Swapping side chains in a minibinder against a DUF370 domain-containing protein

Target, a DUF370 domain-containing protein: MYLHVGNNYVVRCDEIIGIFDIRNKRTNIYRFFLKPRLGTDQVIDLTGDFPAASCVVTRDKIILSGISSRTLRKR

Starting binder: HLKKQLKKLSKQFKKTMKKVKKAKKKGDAKKAEKNVDELIEITKQLVAVLQEMGGEEPKNDALIAMFLPGAFAAVEMLKSQ

Folding the sequences together gives this model.
């Protein structure tokens, strides 16, 4: 069905590849996957200037959310 | 158990990625889409296994960071056909 990822945005659960913590910017996922893609049309930033806690990687897009990866994965 | 699943899924990922590239080269859009769908499912399983093994462990974190770009690039190849 759908996962609410903040800012009234929803993602189809069957399109989610993974949900990752991005508060630790030393991780390989942040450094080598997310950081190179920041500022591109692949990334939907729901946080604006607010600190992002997680990224939700779907088939088509990477969504930055202020909701923690732990919280989102429990849903 | 999890390490065996990881090895199997990694082999499946590599084989399926080759199928994606081959179908694109031939211009077979339906086969390319089918292979990308399979690759995405394999990638979801790889992420799930690696996170269960300890997603914050440097080795597992690095493996996820290796598989994700490949799957994402495969989807982008479909859009460019």
């Amino acid at each position: 069905m759908y996962l609410h990822v903040g800012n009234n945005y929803v993602v189809r659960c069957d399109e989610i590849i993974g949900i990752f913590d991005i508060r630790n910017k030393r991780t390989n996922i942040y450094r080598f996957f997310l950081k190179p893609r920041l500022g591109t049309d692949q990334v939907i930033d729901l946080t604006g200037d607010f600190p992002a806690a997680s990224c939700v990687v779907t088939r088509d897009k990477i969504i930055l959310s202020g909701i923690s990866s732990r919280t989102l994965r429990k849903r | 158990h999890l390490k065996k699943q990881l090895k199997k899924l990694s082999k499946q990922f590599k084989k399926t990625m080759k199928k994606v590239k081959k179908a694109k080269k031939k211009g077979d859009a339906k086969k390319a889409e089918k292979n990308v769908d399979e690759l995405i499912e394999i990638t979801k399983q790889l992420v799930a296994v690696l996170q269960e093994m300890g997603g914050e462990e440097p080795k597992n974190d690095a493996l996820i960071a290796m598989f994700l770009p490949g799957a994402f690039a495969a989807v982008e190849m479909l859009k460019s056909q």

All structures and outcomes here are computed predictions, with no experiment to confirm them.

1. In the starting binder's third helix, Ala62 grazes target Asn28 and Pro69 rests on target Phe33. In which direction do A62G and P69I push predicted binding? Sharply upward, and this design becomes the baseline for further swaps. Ile69 covers target Phe32 as well as Phe33, and the backbone of binder Pro58 gains a hydrogen bond to target Asn28. Removing a helix-straining proline or adding nonpolar contact may explain the gain, though neither swap is tested alone.

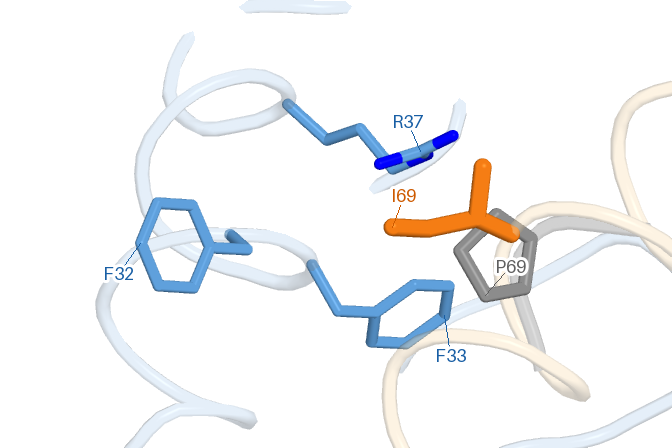
P69I beside target Phe32, Phe33 and Arg37, with the old side chain gray, the new one orange and target residues blue. Only one of the repeated predictions is pictured each time, with dashes for its possible hydrogen bonds; a bond that most other predictions lack is treated as absent in the text.

2. Binder Leu68, Ile69 and Phe72 cover a nonpolar patch including target Phe20, Phe32, Phe33 and Ile62, while binder Val75 skims target Arg59 and Asp60. What consequence do L68F, I69Y, F72Y and V75E have for predicted binding? It becomes much weaker. Tyr72 hydrogen-bonds to the target backbone, but Tyr69 makes little contact, and binder Gln51 and Asp61 lose hydrogen bonds. Glu75 pairs with target Arg59 yet lies near the like-charged Asp60. Crowding and repulsion may outweigh the new contacts.

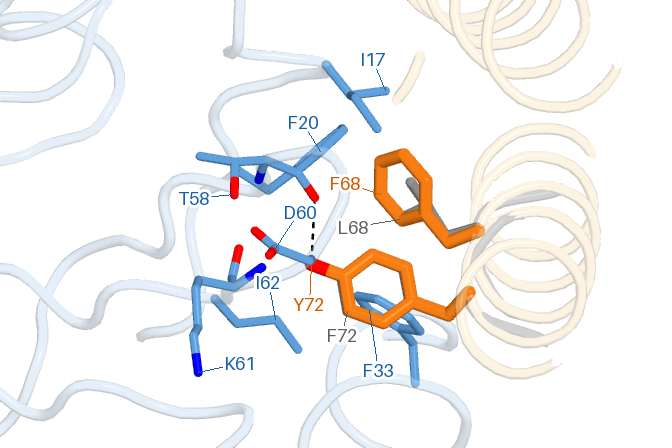
F72Y and L68F among target Phe20, Phe33, Thr58 and Lys61.

3. Binder Gly27 and Glu57 in loops, and Ala32 and Glu52 in the second helix, have no lasting target contact. What would you expect G27K, A32L, E52A and E57D to do to binding? Strengthen it, according to the prediction, and all four join the baseline. The new residues also stay off the target, so contacts do not explain the gain.

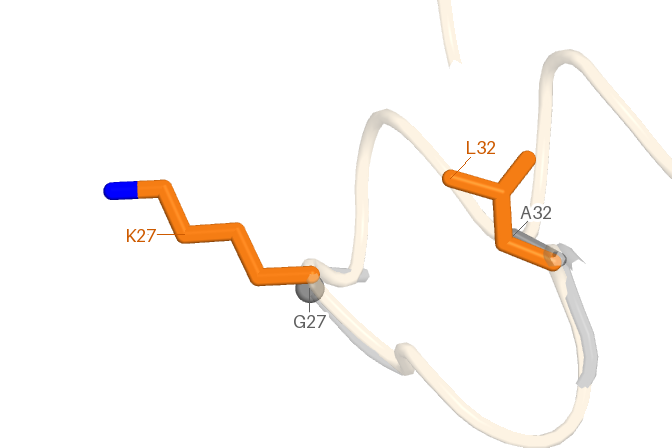
G27K and A32L, with no target residue near enough to draw.

4. Binder Ile69 lies against target Phe32 and Phe33, and binder Glu76 brushes target Gln42. Which way do I69A and E76A move predicted binding? Nowhere much, so the baseline stays. Ala69 hardly reaches the target, while binder Lys79 gains a salt bridge to target Asp60. Either isoleucine's bulk is dispensable or other contacts compensate.

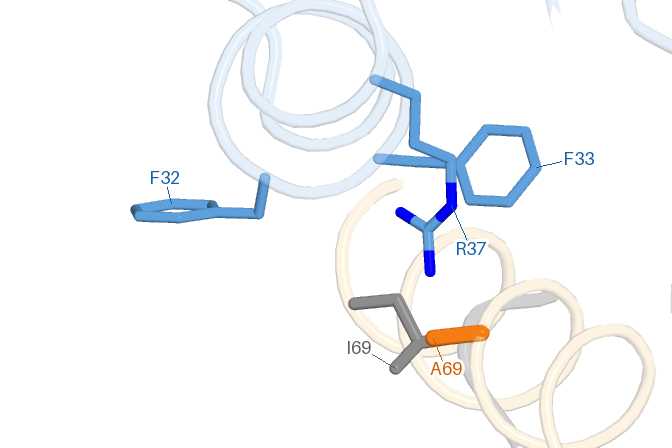
I69A opposite target Phe32, Phe33 and Arg37.

5. Binder Glu33 is off the interface, and binder Gly62 just reaches target Asn28. What follows from E33R and G62A? Predicted binding is essentially unchanged. The restored alanine sits against Asn28 at no apparent cost, suggesting that P69I drove the gain in trial 1.

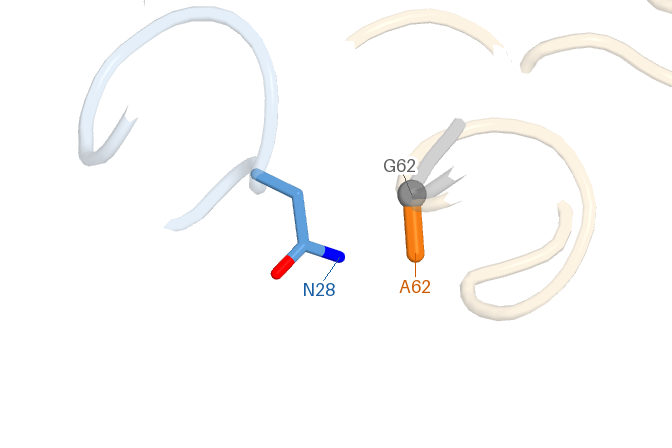
G62A next to target Asn28.

6. Binder Gln51 hydrogen-bonds to the backbone of target Ile19, while binder Ala65, Leu68 and Phe72 cover a surface including target Ile29, Phe20 and Phe33. What should Q51W, A65M, L68N and F72Y do to binding, if anything? They are predicted to weaken it greatly, leaving no reliable bound arrangement. Placing polar asparagine against aromatic rings is one plausible cause among the four swaps.

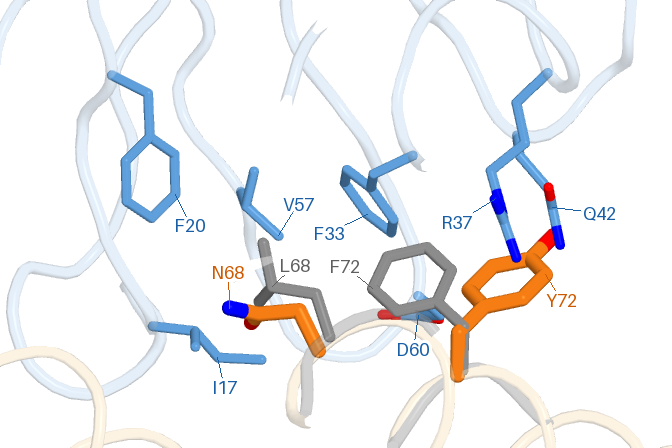
F72Y and L68N laid onto the baseline's pose, near target Phe20, Phe33 and Val57.

7. Binder Ile64 touches target Phe20 and Ile29, and binder Phe72 spans target Phe33, Val57, Arg59 and Ile62. In which direction do I64L and F72I push predicted binding? It stays about level. Leu64 keeps the same partners, while Ile72 retains only Phe33. The ring's wider reach appears not to be essential.

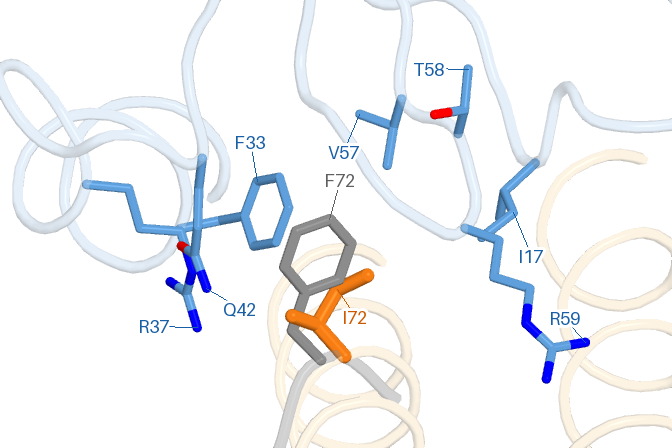
F72I near target Phe33, Val57 and Arg59.

8. Binder Ile69 meets target Phe32 and Phe33, and binder Glu76 grazes target Gln42. What consequence do I69P and E76D have? Predicted binding weakens. Pro69 contacts only Phe33, while Asp76 still grazes Gln42. Since alanine was tolerated at 69 with even less contact, proline's effect on the helix backbone is the likelier cause.

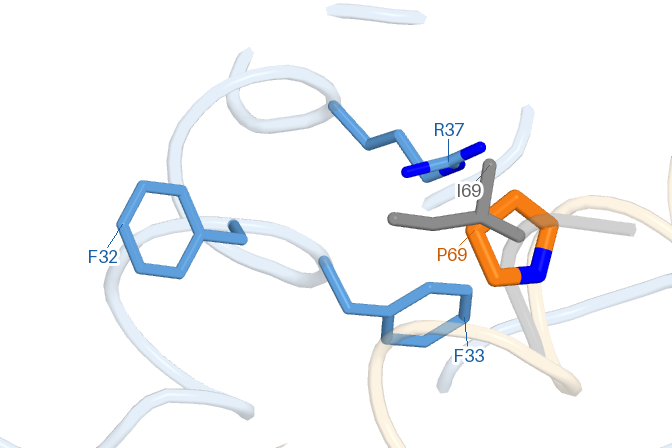
I69P beside target Phe32, Phe33 and Arg37.

9. Binder Lys24, in the first helix, makes no steady target contact, whereas Ile69 leans on target Phe32 and Phe33. What would you expect of K24Y and I69A? Probably nothing, as modelled binding holds. Tyr24 stays off the target and Ala69 only skims it, again suggesting that a small, helix-friendly residue suffices at 69.

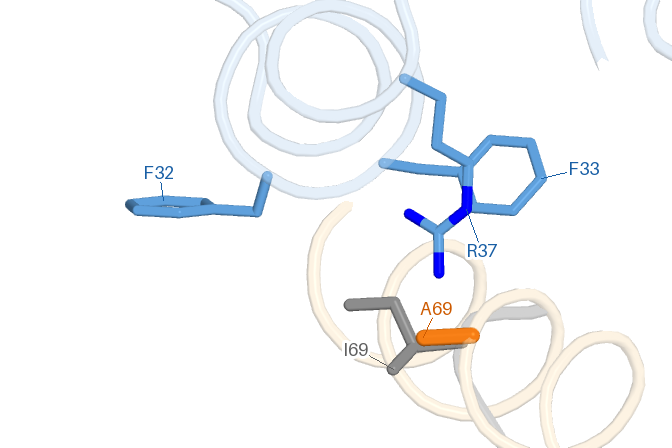
I69A near target Phe32, Phe33 and Arg37.

10. Binder Asp61 hydrogen-bonds to target Asn28 and Ile29, binder Phe72 lies between target Phe33 and Ile62, and binder Ala29 and Lys31 are off the interface. Where do A29P, K31E, D61E and F72M push predicted binding? It stays roughly put. Glu61 preserves the hydrogen bonds and Met72 keeps the Phe33 contact, so each apparently supplies the chemistry needed.

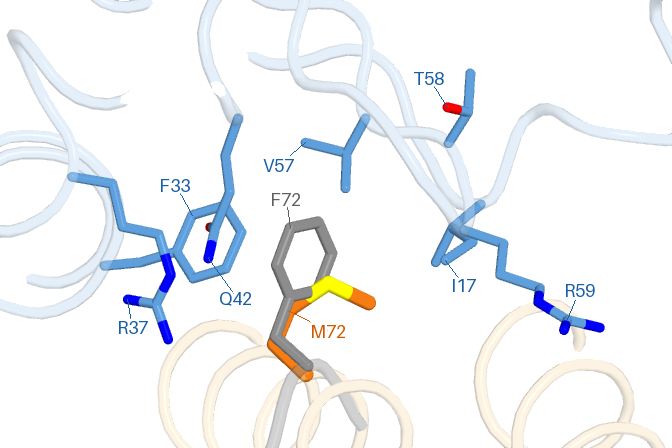
F72M among target Phe33, Val57 and Arg59.

11. Binder Lys44 hydrogen-bonds to the target backbone at Asp14, and binder Asp61 does so at Asn28 and Ile29. Binder Leu68 and Phe72 share target Phe33. What consequence do K44Y, D61S, L68S and F72V have for predicted binding? It becomes far weaker, and the binder cannot be placed with confidence. Polar anchors and nonpolar packing are probably lost together.

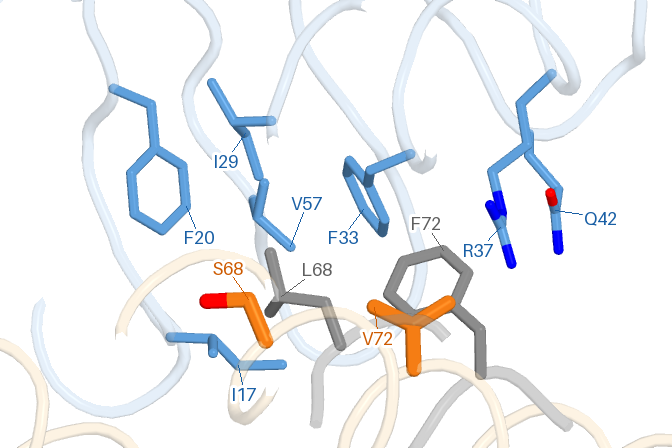
F72V and L68S with target Phe20, Ile29, Phe33 and Val57.

12. Binder Phe13 has no steady target partner, while Asp61 bonds to target Asn28 and Ile29. What might F13H and D61E do to binding? Next to nothing, the prediction says. Glu61 keeps those bonds and also contacts target Thr27, so there seems to be room for a longer acid.

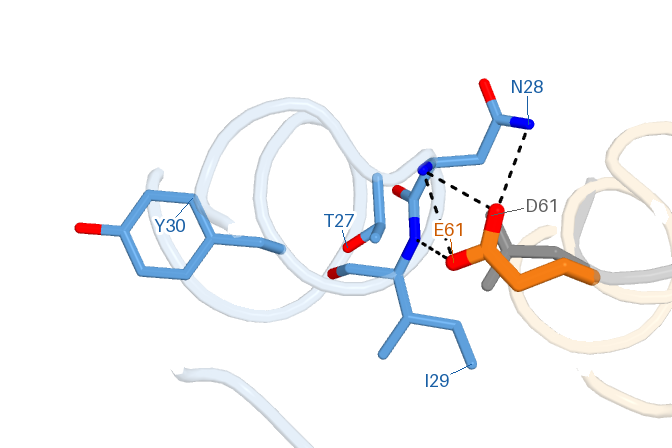
D61E beside target Thr27, Asn28, Ile29 and Tyr30.

13. Binder Glu33 sits outside the interface, and binder Asp61 holds the backbone of target Asn28 and Ile29. Which way do E33R and D61E push predicted binding? Neither way appreciably. Glu61 again keeps the hydrogen bonds, and the charge reversal probably matters little because Arg33 finds no target partner.

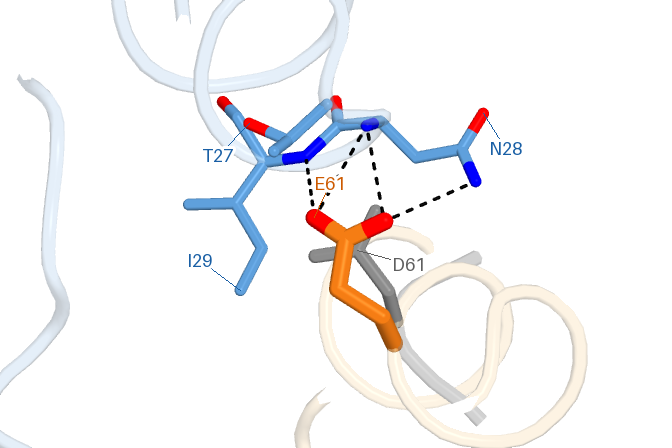
D61E against target Thr27, Asn28 and Ile29.

14. Binder Ala65 nestles against target Asn28 and Ile29, and binder Ile69 against target Phe32 and Phe33. What results from A65T and I69L? Computed binding is about the same. Thr65 adds a hydrogen bond to the Ile29 backbone, but Leu69 misses Phe32 and binder Pro58 loses its bond to Asn28. Gains and losses may cancel.

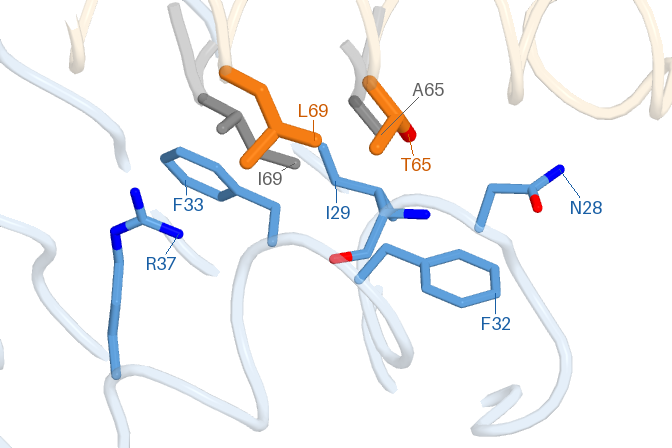
A65T and I69L facing target Asn28, Ile29, Phe32 and Phe33.

15. Binder Lys44 and Pro58 hydrogen-bond to target Asp14 and Asn28 respectively. Binder Ile69 covers target Phe32 and Phe33, and binder Leu78 brushes target Arg59. What would you expect K44R, P58D, I69T and L78F to do to binding? Weaken it, by the prediction. Arg44 bonds instead to the backbone of target Ile16, Asp58 adds a bond to Asn28, and Thr69 scarcely reaches the rings. The shifted anchor or threonine's poor helix preference could be responsible.

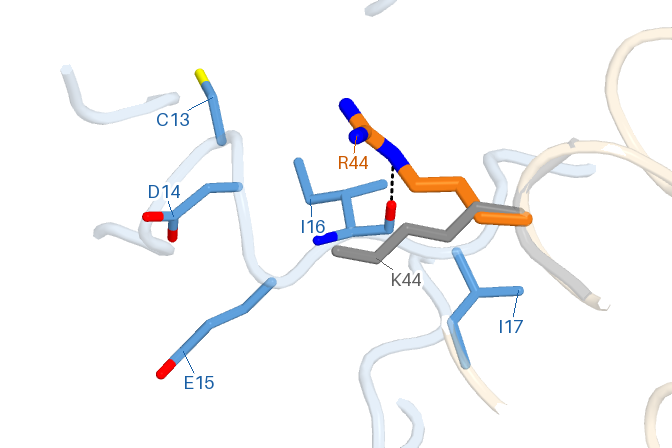
K44R alongside target Asp14, Ile16 and Ile17.

16. Binder Leu68 rests on target Phe20 and Phe33, binder Phe72 also meets Phe33, and binder Glu76 and Leu78 lie at the rim. In which direction do L68K, F72L, E76F and L78K push predicted binding? Steeply downward, with no dependable placement on the target. Since position 72 has tolerated other nonpolar residues, burying a charge at 68 is the leading suspect.

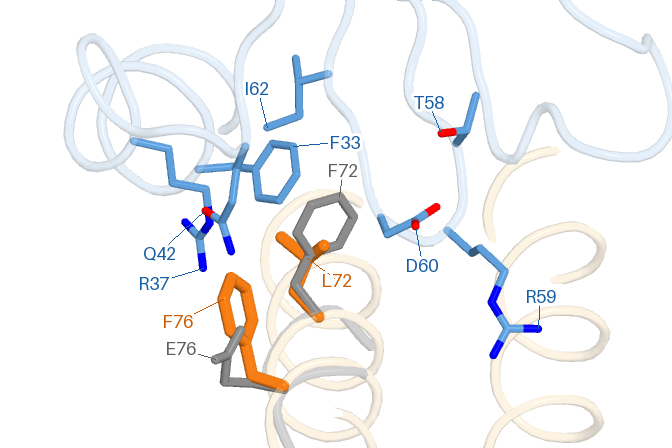
F72L and E76F laid onto the baseline's pose, near target Phe33, Arg37 and Gln42.

17. Binder Asp61 bonds to target Asn28 and Ile29, and binder Phe72 reaches from target Phe33 to Ile62. What consequence do D61E and F72M have on their own? None of note for predicted binding. As in trial 10, the hydrogen bonds and the Phe33 contact survive, which seems sufficient.

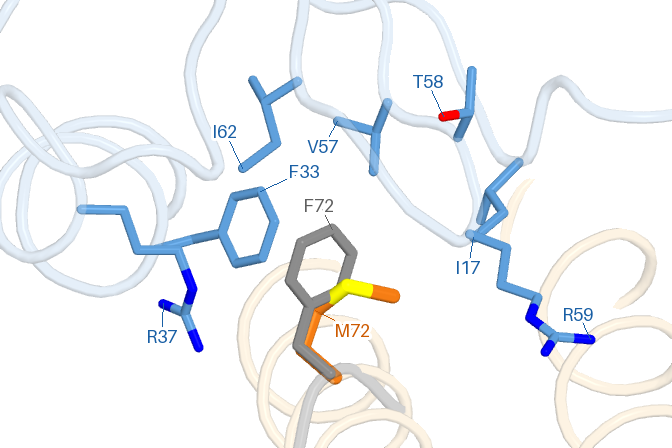
F72M near target Phe33, Val57 and Ile62.

18. Binder Asp61 engages the backbone of target Asn28 and Ile29, and binder Leu78 skims target Arg59. What should D61K and L78V do to binding? They are predicted to weaken it. Val78 still skims Arg59, while Lys61 lies against target Thr27 and Ile29 without the hydrogen bonds. Unlike either acid, lysine cannot accept bonds from backbone amides at the start of the target's helix, which likely explains the loss.

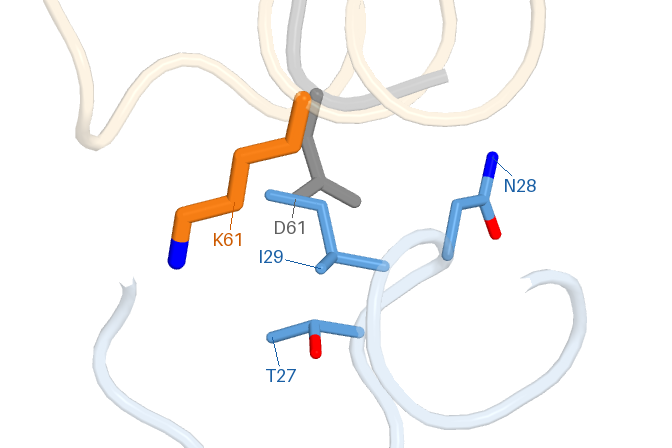
D61K beside target Thr27, Asn28 and Ile29.

The best design is the baseline from trial 3, carrying G27K, A32L, E52A, E57D, A62G and P69I. It is predicted to bind far better than the start.

Final binder: HLKKQLKKLSKQFKKTMKKVKKAKKKKDAKKLEKNVDELIEITKQLVAVLQAMGGEDPKNDGLIAMFLIGAFAAVEMLKSQ

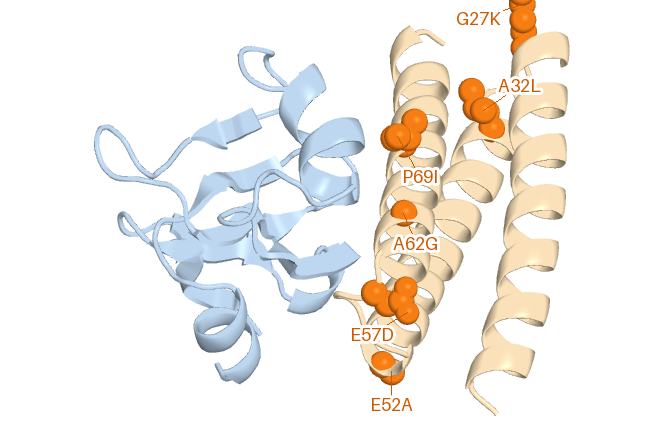
The final complex, with the target pale blue, the binder pale orange and side chains changed from the start as orange spheres.

The predictions favor a third helix that lays nonpolar side chains at binder positions 64, 65, 68, 69 and 72 across target Phe20, Ile29 and Phe33. Leu68 is best kept: every design replacing it fares far worse, though always alongside other swaps. Position 69 accepts isoleucine, leucine or alanine, and 72 accepts phenylalanine, methionine or isoleucine.

Around that patch, they favor aspartate or glutamate at binder position 61 to bond with target Asn28 and Ile29. In the second helix, the best design keeps Ile40 and Val47 against target Ile17 and Phe20, Lys44 and Gln51 bonded to the target backbone, and Asp37 paired with target Arg59. The predictions argue against proline at 69, lysine at 61, polar or charged residues at 68, and several larger aromatics crowded onto the patch at once.